The target is a DUF4926 domain-containing protein from Cyanobacteriota.

Target sequence: MSRVSDRPQTAVPSACHIQLAEVMELNDPNQAWQVRSGTVVLCRIVDGVQQCFFTAHAGEVIFGVPTQDSELVAIAIEPATITAIS

Starting nanobody, numbered sequentially along the chain: EVQLVESGGGLVQPGGSLRLSCAASGFKFPSHGMSWVRQAPGKGLEWIGRILSRGTLSYNPSLKSLVTISRDNSKNTLYLQMNSLRAEDTATYYCAKRNYRYDAETLILTASNYWGQGTTVTVSS

In silico complex, binder last:
């Protein structure tokens, strides 16, 4: 299938494919995702200290948050596909 | 290999305007939040602001009236527009990204900053 690299910036991709150990930022409070396949772990980093606190499986929803003093990420612990929720 | 290359710096008169660019390569730029920071001579780093992949903005409150951050994901380019420049805005300006590395064997997530060589802005009459 064709690559989608030329899509306009205003369009949000409907699916993201995350390789094992790939890290995805969850720092946009206007964006939520649903895990379609695979497994991701949610981790936050506060003052350089990581805390991995939730494992999301297929069917589960993960939300972005605004962060000034901390970071939220999803880490694929097996290959995963997640989709944007409007 | 990740590369961030800032450009557009130079000499500008007080009250002037300047647009800086940051050309990014070696990573999925449209999927990453990007930041601008600056360092005045003899001073520490000062955070200017951040733009997320979908355009959500956060600014240093003390600089918010002076700067506008934007991005063009089709060109892998980050921009900083500066207006009403003052002598105190003389600095080297850097674009930056967070770099995350996860080691599945140790279960350690490491986060670090990566930034380019910077572009120097001098505000002088």
């Amino acid at each position: 299938m064709s690559r989608v690299s030329d899509r306009p910036q205003t369009a949000v991709p409907s699916a993201c494919h995350i390789q094992l150990a790939e890290v995805m930022e969850l720092n946009d409070p206007n964006q939520a995702w649903q895990v379609r396949s695979g497994t991701v772990v949610l981790c936050r980093i506060v003052d350089g200290v990581q805390q991995c606190f939730f494992t999301a499986h297929a069917g589960e929803v993960i939300f972005g948050v605004p962060t000034q003093d901390s970071e939220l990420v999803a880490i694929a612990i097996e290959p995963a596909t997640i989709t944007a929720i409007s | 290999e990740v590369q961030l290359v800032e450009s557009g710096g130079g000499l500008v008169q007080p009250g002037g305007s300047l647009r800086l660019s940051c050309a990014a390569s070696g990573f999925k730029f449209p999927s990453h939040g990007m930041s601008w920071v600056r360092q005045a001579p003899g001073k520490g780093l000062e955070w200017i602001g951040r733009i997320l992949s979908r355009g959500t903005l956060s600014y240093n409150p003390s600089l918010k009236s002076l700067v506008t951050i934007s991005r063009d994901n089709s060109k892998n380019t980050l921009y900083l527009q500066m207006n009403s420049l003052r002598a105190e805005d003389t600095a080297t300006y850097y674009c930056a990204k967070r770099n995350y590395r996860y080691d599945a064997e140790t279960l350690i997530l490491t986060a670090s900053n990566y930034w380019g060589q910077g572009t120097t802005v001098t505000v002088s009459s």

Every structure and binding outcome here comes from prediction, not measurement.

## Round 1: R98L

R98L, applied to the starting nanobody, yields a looser predicted binder. In CDR3, R98 forms a salt bridge with target E71. Leucine has no charge to offer, and the variant cannot be placed reliably on the target. The starting design remains the template, the best design so far and the base for the next round.

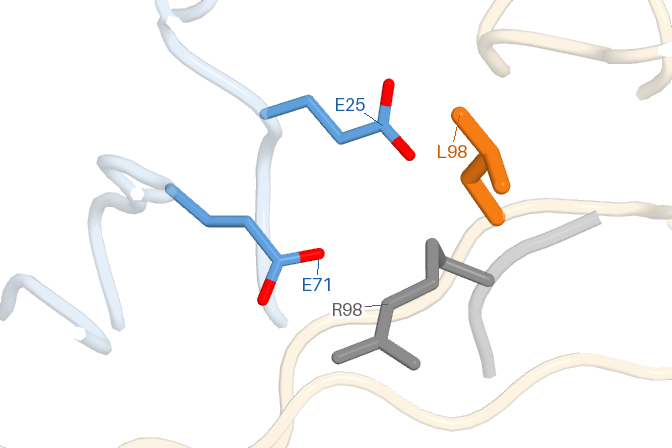
R98L overlaid on the earlier pose, with the old side chain gray, the new one orange, and target E25 and E71 blue. In every panel, a dashed line is a polar contact in that particular model; the text counts only contacts that most of the models share.

## Round 2: G33A/R54Y

Here's the takeaway for G33A/R54Y: predicted binding holds about steady. In CDR1, A33 keeps the backbone hydrogen bond to target E25. In CDR2, Y54 still touches target V12 but trades arginine's hydrogen bond to Q31 for packing against target Q31, W33 and A84. The pose shifts and adds hydrogen bonds elsewhere, without net benefit, so the template stays.

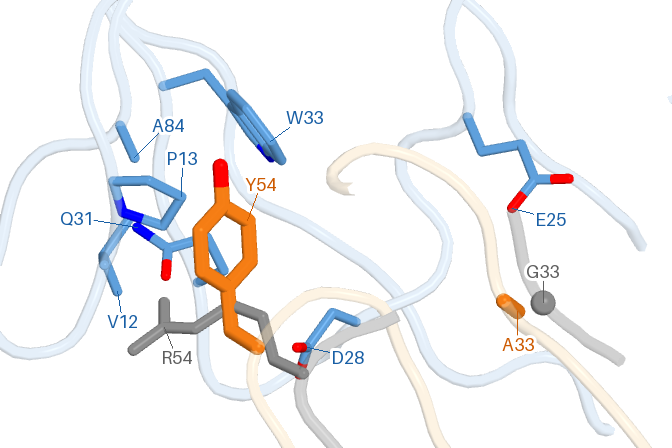
G33A/R54Y, with target V12, E25, Q31, W33 and A84.

## Round 3: Y100R/L107H

The Y100R/L107H variant should bind less tightly than the template. In CDR3, Y100 lies against target V23, E25, I45 and V73 and hydrogen-bonds to E71, while the binder's L107 backbone bonds to target Q50. The variant has no dependable pose. Losing the aromatic ring is a plausible cause, but the two substitutions are not separated.

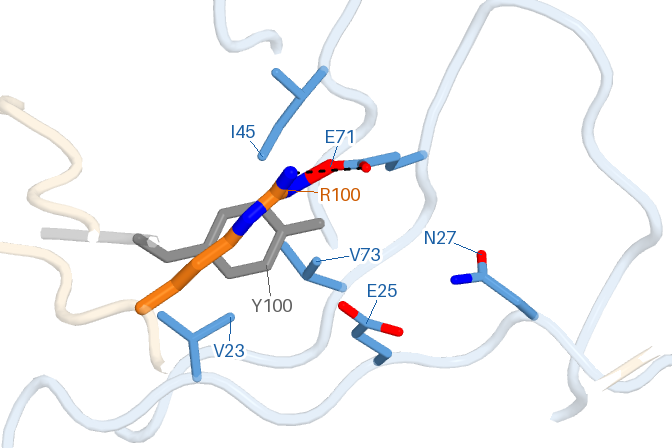
Y100R, with target V23, E25, I45, E71 and V73.

## Round 4: L107V

Once L107V is introduced, the predicted interaction persists at about the same strength. Although the pose shifts, V107 keeps the hydrogen bond to target Q50, a backbone contact that needs no particular side chain. The template keeps leucine.

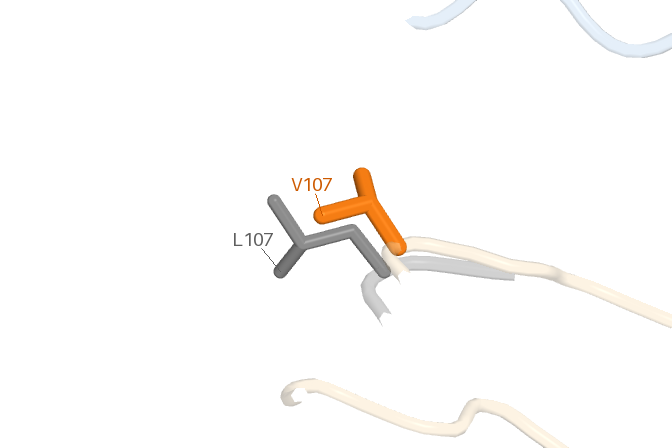
L107V, with no target residue near enough to draw.

## Round 5: T56Y

T56Y yields a binder predicted to be equivalent to the template, and is not kept. CDR2 gives up the hydrogen bond from T56 to target D28, and in a shifted pose the tyrosine rests against target P29. The gain and loss may cancel.

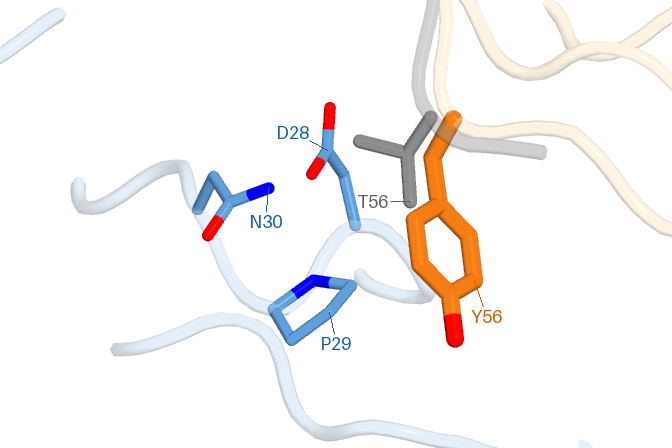
T56Y, with target D28, P29 and N30.

## Round 6: S58L/R98Y

The takeaway for S58L/R98Y is that predicted binding deteriorates. S58 in CDR2 only grazes target Q68, whereas R98 supplies the salt bridge to target E71. No trustworthy pose emerges. The lost charge is the likelier cause given round 1, though S58L may contribute.

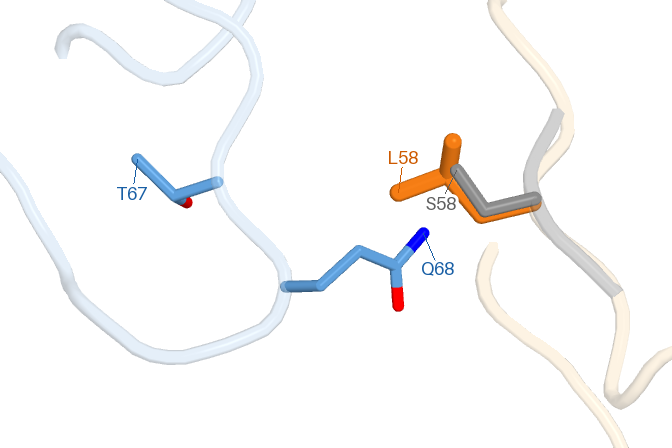
S58L overlaid on the earlier pose, with target T67 and Q68.

## Round 7: R54L/R98K

The R54L/R98K variant is expected to bind less tightly than the template. Leucine cannot reproduce the side-chain hydrogen bonding of R54, which engages target Q31, and lysine offers target E71 a different charged group. With the pose uncertain, neither substitution can be singled out here.

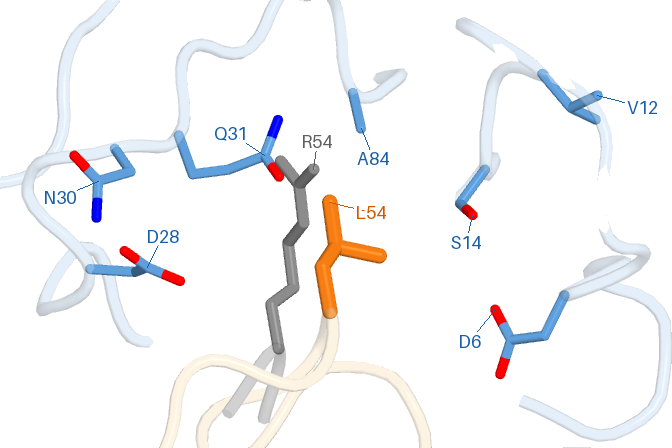
R54L, with target V12, D28, N30 and Q31.

## Round 8: R98K

Once R98K is introduced alone, the modelled interaction weakens, and the binder's placement is again unreliable. Positive charge is apparently not enough. Pairing with target E71 may require arginine's longer reach and its flat guanidinium group, which can donate several hydrogen bonds.

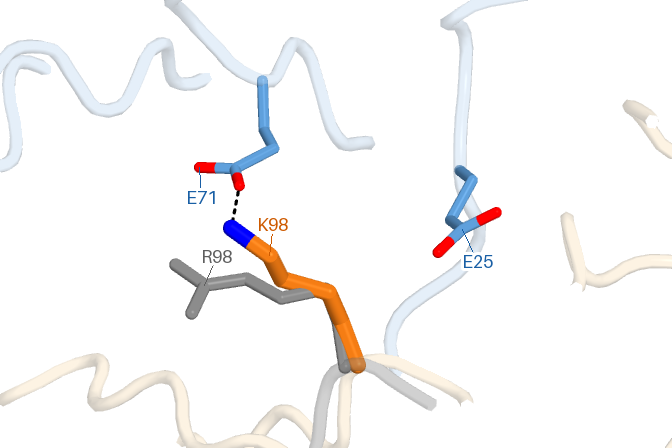
R98K, with target E25 and E71.

## Round 9: K28T/R54G

K28T/R54G yields a far tighter predicted binder and becomes the template. In CDR1, K28 has no lasting contact, but T28 packs against target C16 and I18 and hydrogen-bonds to target E22 through both backbone and side chain. G54 gives up arginine's contacts with target V12 and Q31 for a backbone hydrogen bond to target D28.

The pose shifts, bringing binder P30 against target C16, while binder S31 meets target M24 and bonds backbone to backbone with E25. Smaller side chains may let both loops settle closer, but the credit belongs to the pair.

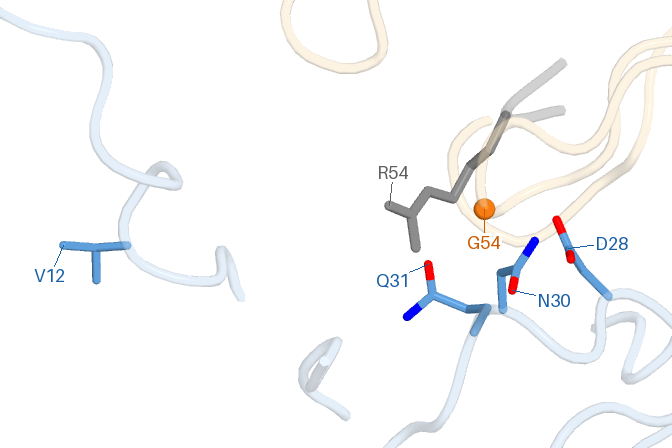
R54G, with target V12, D28, N30 and Q31.

## Round 10: F27M/G54K

Here's the takeaway for F27M/G54K: predicted binding deteriorates sharply. F27 in CDR1 brushes target E22, and M27 finds no stable partner. K54 keeps the backbone bond to target D28 and reaches N30, but the pose moves. Binder T28 and P30 leave target C16, and T28 loses its side-chain bond to target E22. Either substitution could be loosening CDR1.

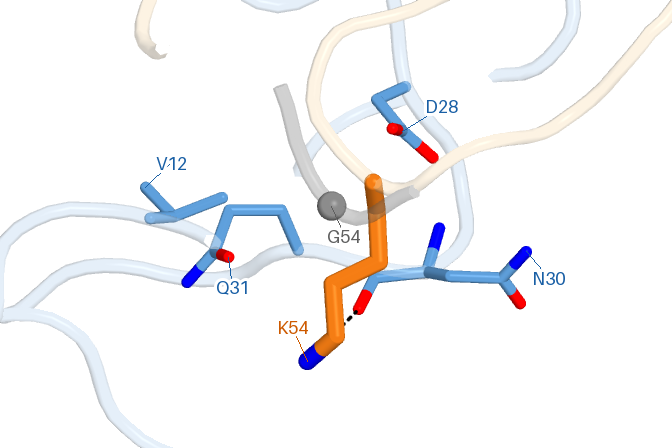
G54K, with target V12, D28, N30 and Q31.

## Round 11: I108Q

The I108Q variant should bind about as well as the template, which stays unchanged. Both side chains at this CDR3 position merely skim target Q50, which probably explains why polarity matters so little.

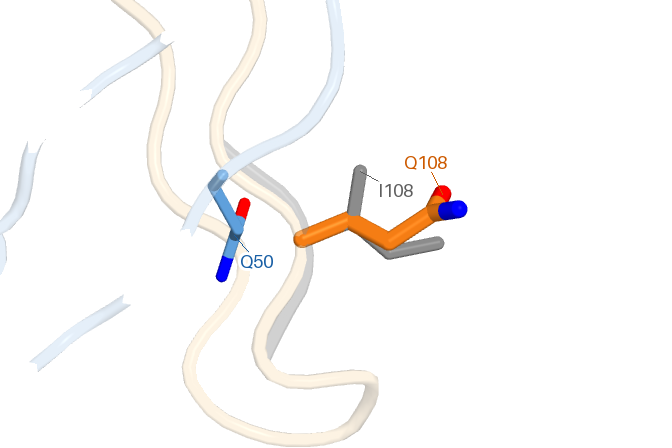
I108Q, with target Q50.

## Round 12: S53T

Once S53T is introduced, the predicted interaction strengthens. S53 in CDR2 makes only glancing contact with target D28, Q31 and W33, whereas T53 packs against that tryptophan. The added methyl group plausibly fills a small gap, outweighing a lost hydrogen bond from binder Y100 to target E25. S53T joins the template.

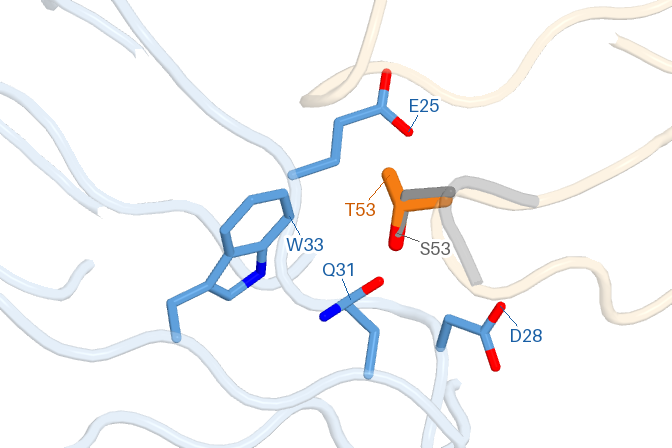
S53T, with target E25, D28, Q31 and W33.

## Round 13: L52N

L52N yields a looser predicted binder. L52 in CDR2 lies against the target loop residues N27 and D28. Asparagine still touches D28 but replaces the packing on N27 with a hydrogen bond to its backbone. That bond may not repay the cost of stripping water from a polar side chain.

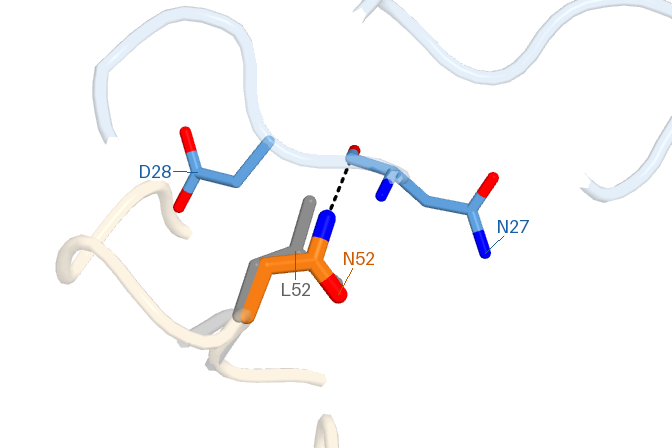
L52N, with target N27 and D28.

## Round 14: G54Y

For G54Y, the takeaway is that predicted binding deteriorates. Y54 keeps the backbone bond to target D28 and adds packing against target N30 and Q31. However, binder G55 and T28 lose backbone bonds to target D28 and E22, respectively, and binder P30 leaves target C16. Bulk here seems to gain local contact at the expense of the wider fit.

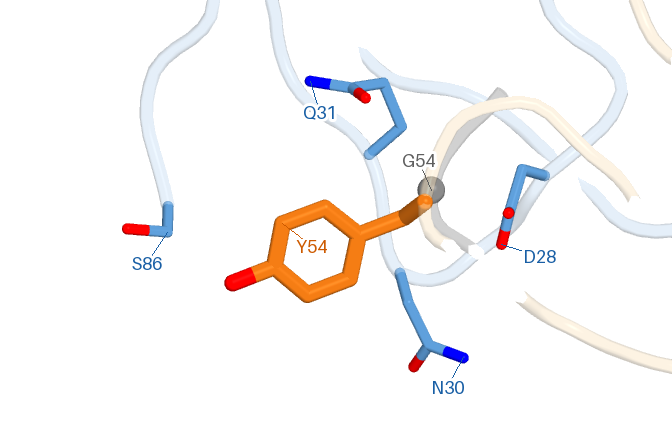
G54Y, with target D28, N30 and Q31.

## Round 15: L52K

The L52K variant should bind less tightly than the template. Like asparagine, lysine touches target D28 and swaps packing on N27 for a bond to its backbone. Binder R50 gains a salt bridge with target E25, but binder T53 loses target W33. Both polar replacements suggest that position 52 prefers nonpolar packing.

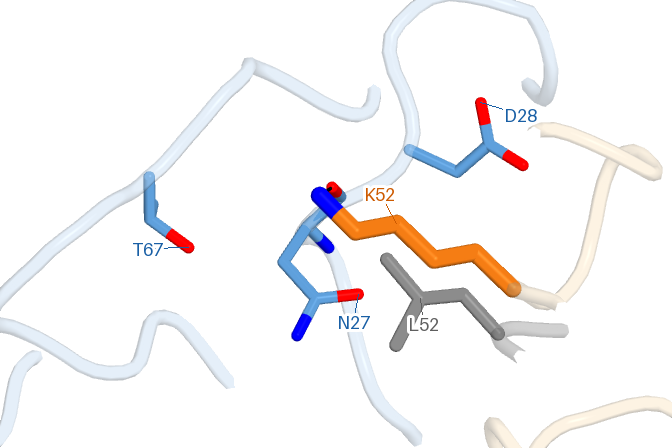
L52K, with target N27, D28 and T67.

## Round 16: L109H

Once L109H is introduced, the modelled interaction weakens greatly. L109 in CDR3 sits against target I45 and I75. Histidine leaves I45, touches target A21 and V23, and adds hydrogen bonds to Q50 and the A21 backbone. Meanwhile, binder Y102 loses target I75, and binder L107 loses its bond to Q50. A polar ring probably suits this hydrophobic patch poorly, despite its new contacts.

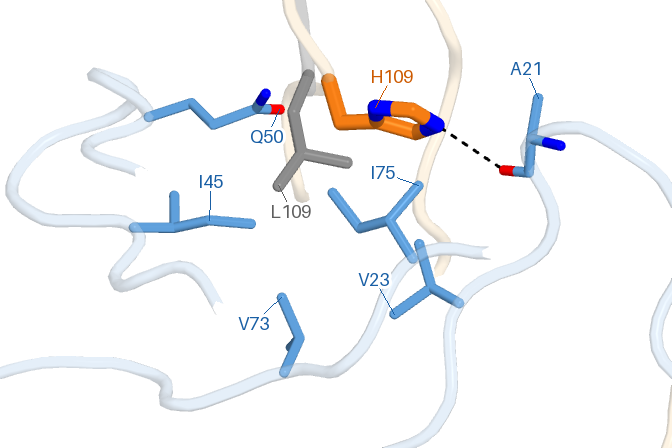
L109H, with target A21, V23, I45, Q50 and I75.

## Round 17: Y100M/I108S

Y100M/I108S yields a far looser predicted binder. M100 still touches target V23, E25 and V73 but loses tyrosine's packing and hydrogen bond with target E71. S108, like isoleucine, hardly reaches target Q50. Since position 108 tolerates glutamine, Y100M is the likelier cause, though it is not tested alone.

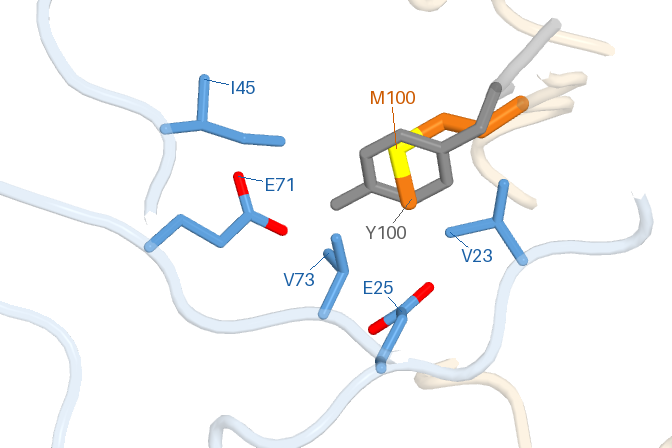
Y100M, with target V23, E25, I45, E71 and V73.

## Round 18: L107T

Here's the takeaway for L107T: predicted binding holds about steady. As with valine, the backbone hydrogen bond to target Q50 survives, again suggesting that the main chain does the work. The template is unchanged.

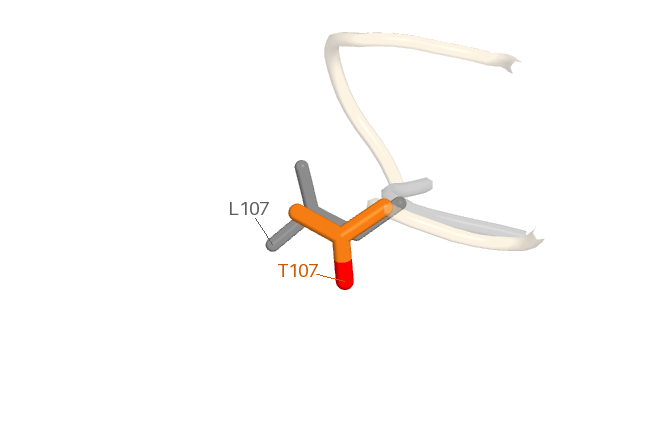
L107T, with no target residue close enough to show.

## Round 19: S31L

The S31L variant should bind more tightly than the template. L31 keeps serine's contact with target M24 and its backbone bond to E25, and also reaches target C16 and W33. Covering this hydrophobic surface appears to outweigh the losses: binder T28 gives up target I18 and its backbone bond to E22, and binder T53 leaves target W33. S31L is carried forward.

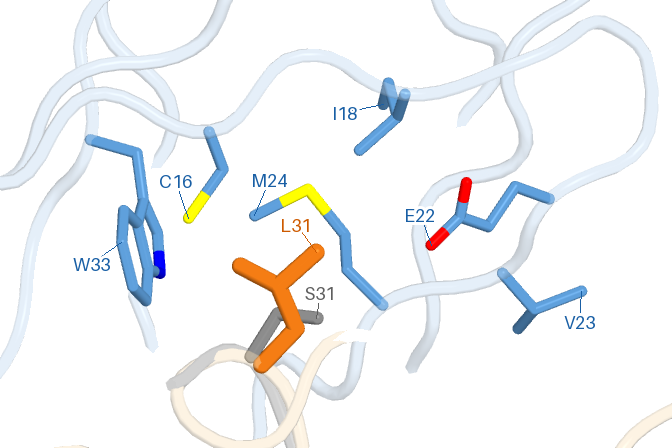
S31L, with target C16, I18, E22, M24 and W33.

## What the target favors

The best design overall is K28T/S31L/S53T/R54G. It is predicted to bind far better than the start, with a confidently modelled interface.

Final sequence: EVQLVESGGGLVQPGGSLRLSCAASGFTFPLHGMSWVRQAPGKGLEWIGRILTGGTLSYNPSLKSLVTISRDNSKNTLYLQMNSLRAEDTATYYCAKRNYRYDAETLILTASNYWGQGTTVTVSS

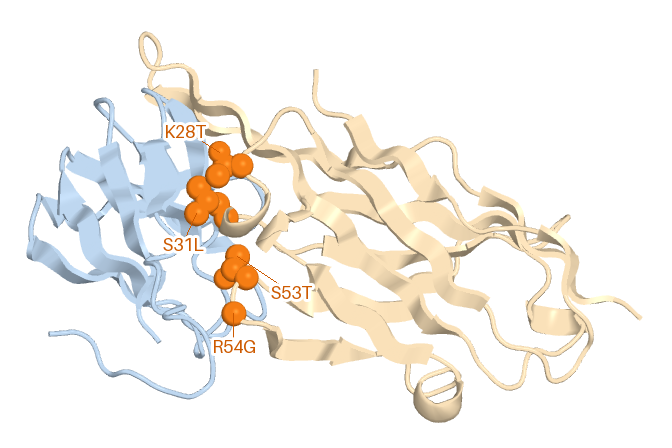
The final complex, with the target pale blue, the binder pale orange, and side chains that differ from the start as orange spheres.

In CDR3, the predictions favor arginine at 98 and tyrosine at 100, both engaging target E71. Binder Y100, Y102 and L109 cover the hydrophobic strand surface formed by target A21, V23, I45, V73 and I75. Binder position 107 accepts valine or threonine, and 108 accepts glutamine.

In CDR1, they favor leucine at 31 against target C16, M24 and W33, with binder residues 31 to 33 hydrogen-bonding to target E25. Threonine at 28 suits target C16 and E22, though its benefit is seen only together with R54G. In CDR2, they favor leucine at 52, threonine at 53 and glycine at 54, with the backbone of 54 to 56 holding target D28.

The predictions argue against replacing R98, even with lysine, removing the ring at 100, adding bulk at 54, or placing polar side chains at 52 or 109. They favor extra contacts only where the overall fit of the loops survives.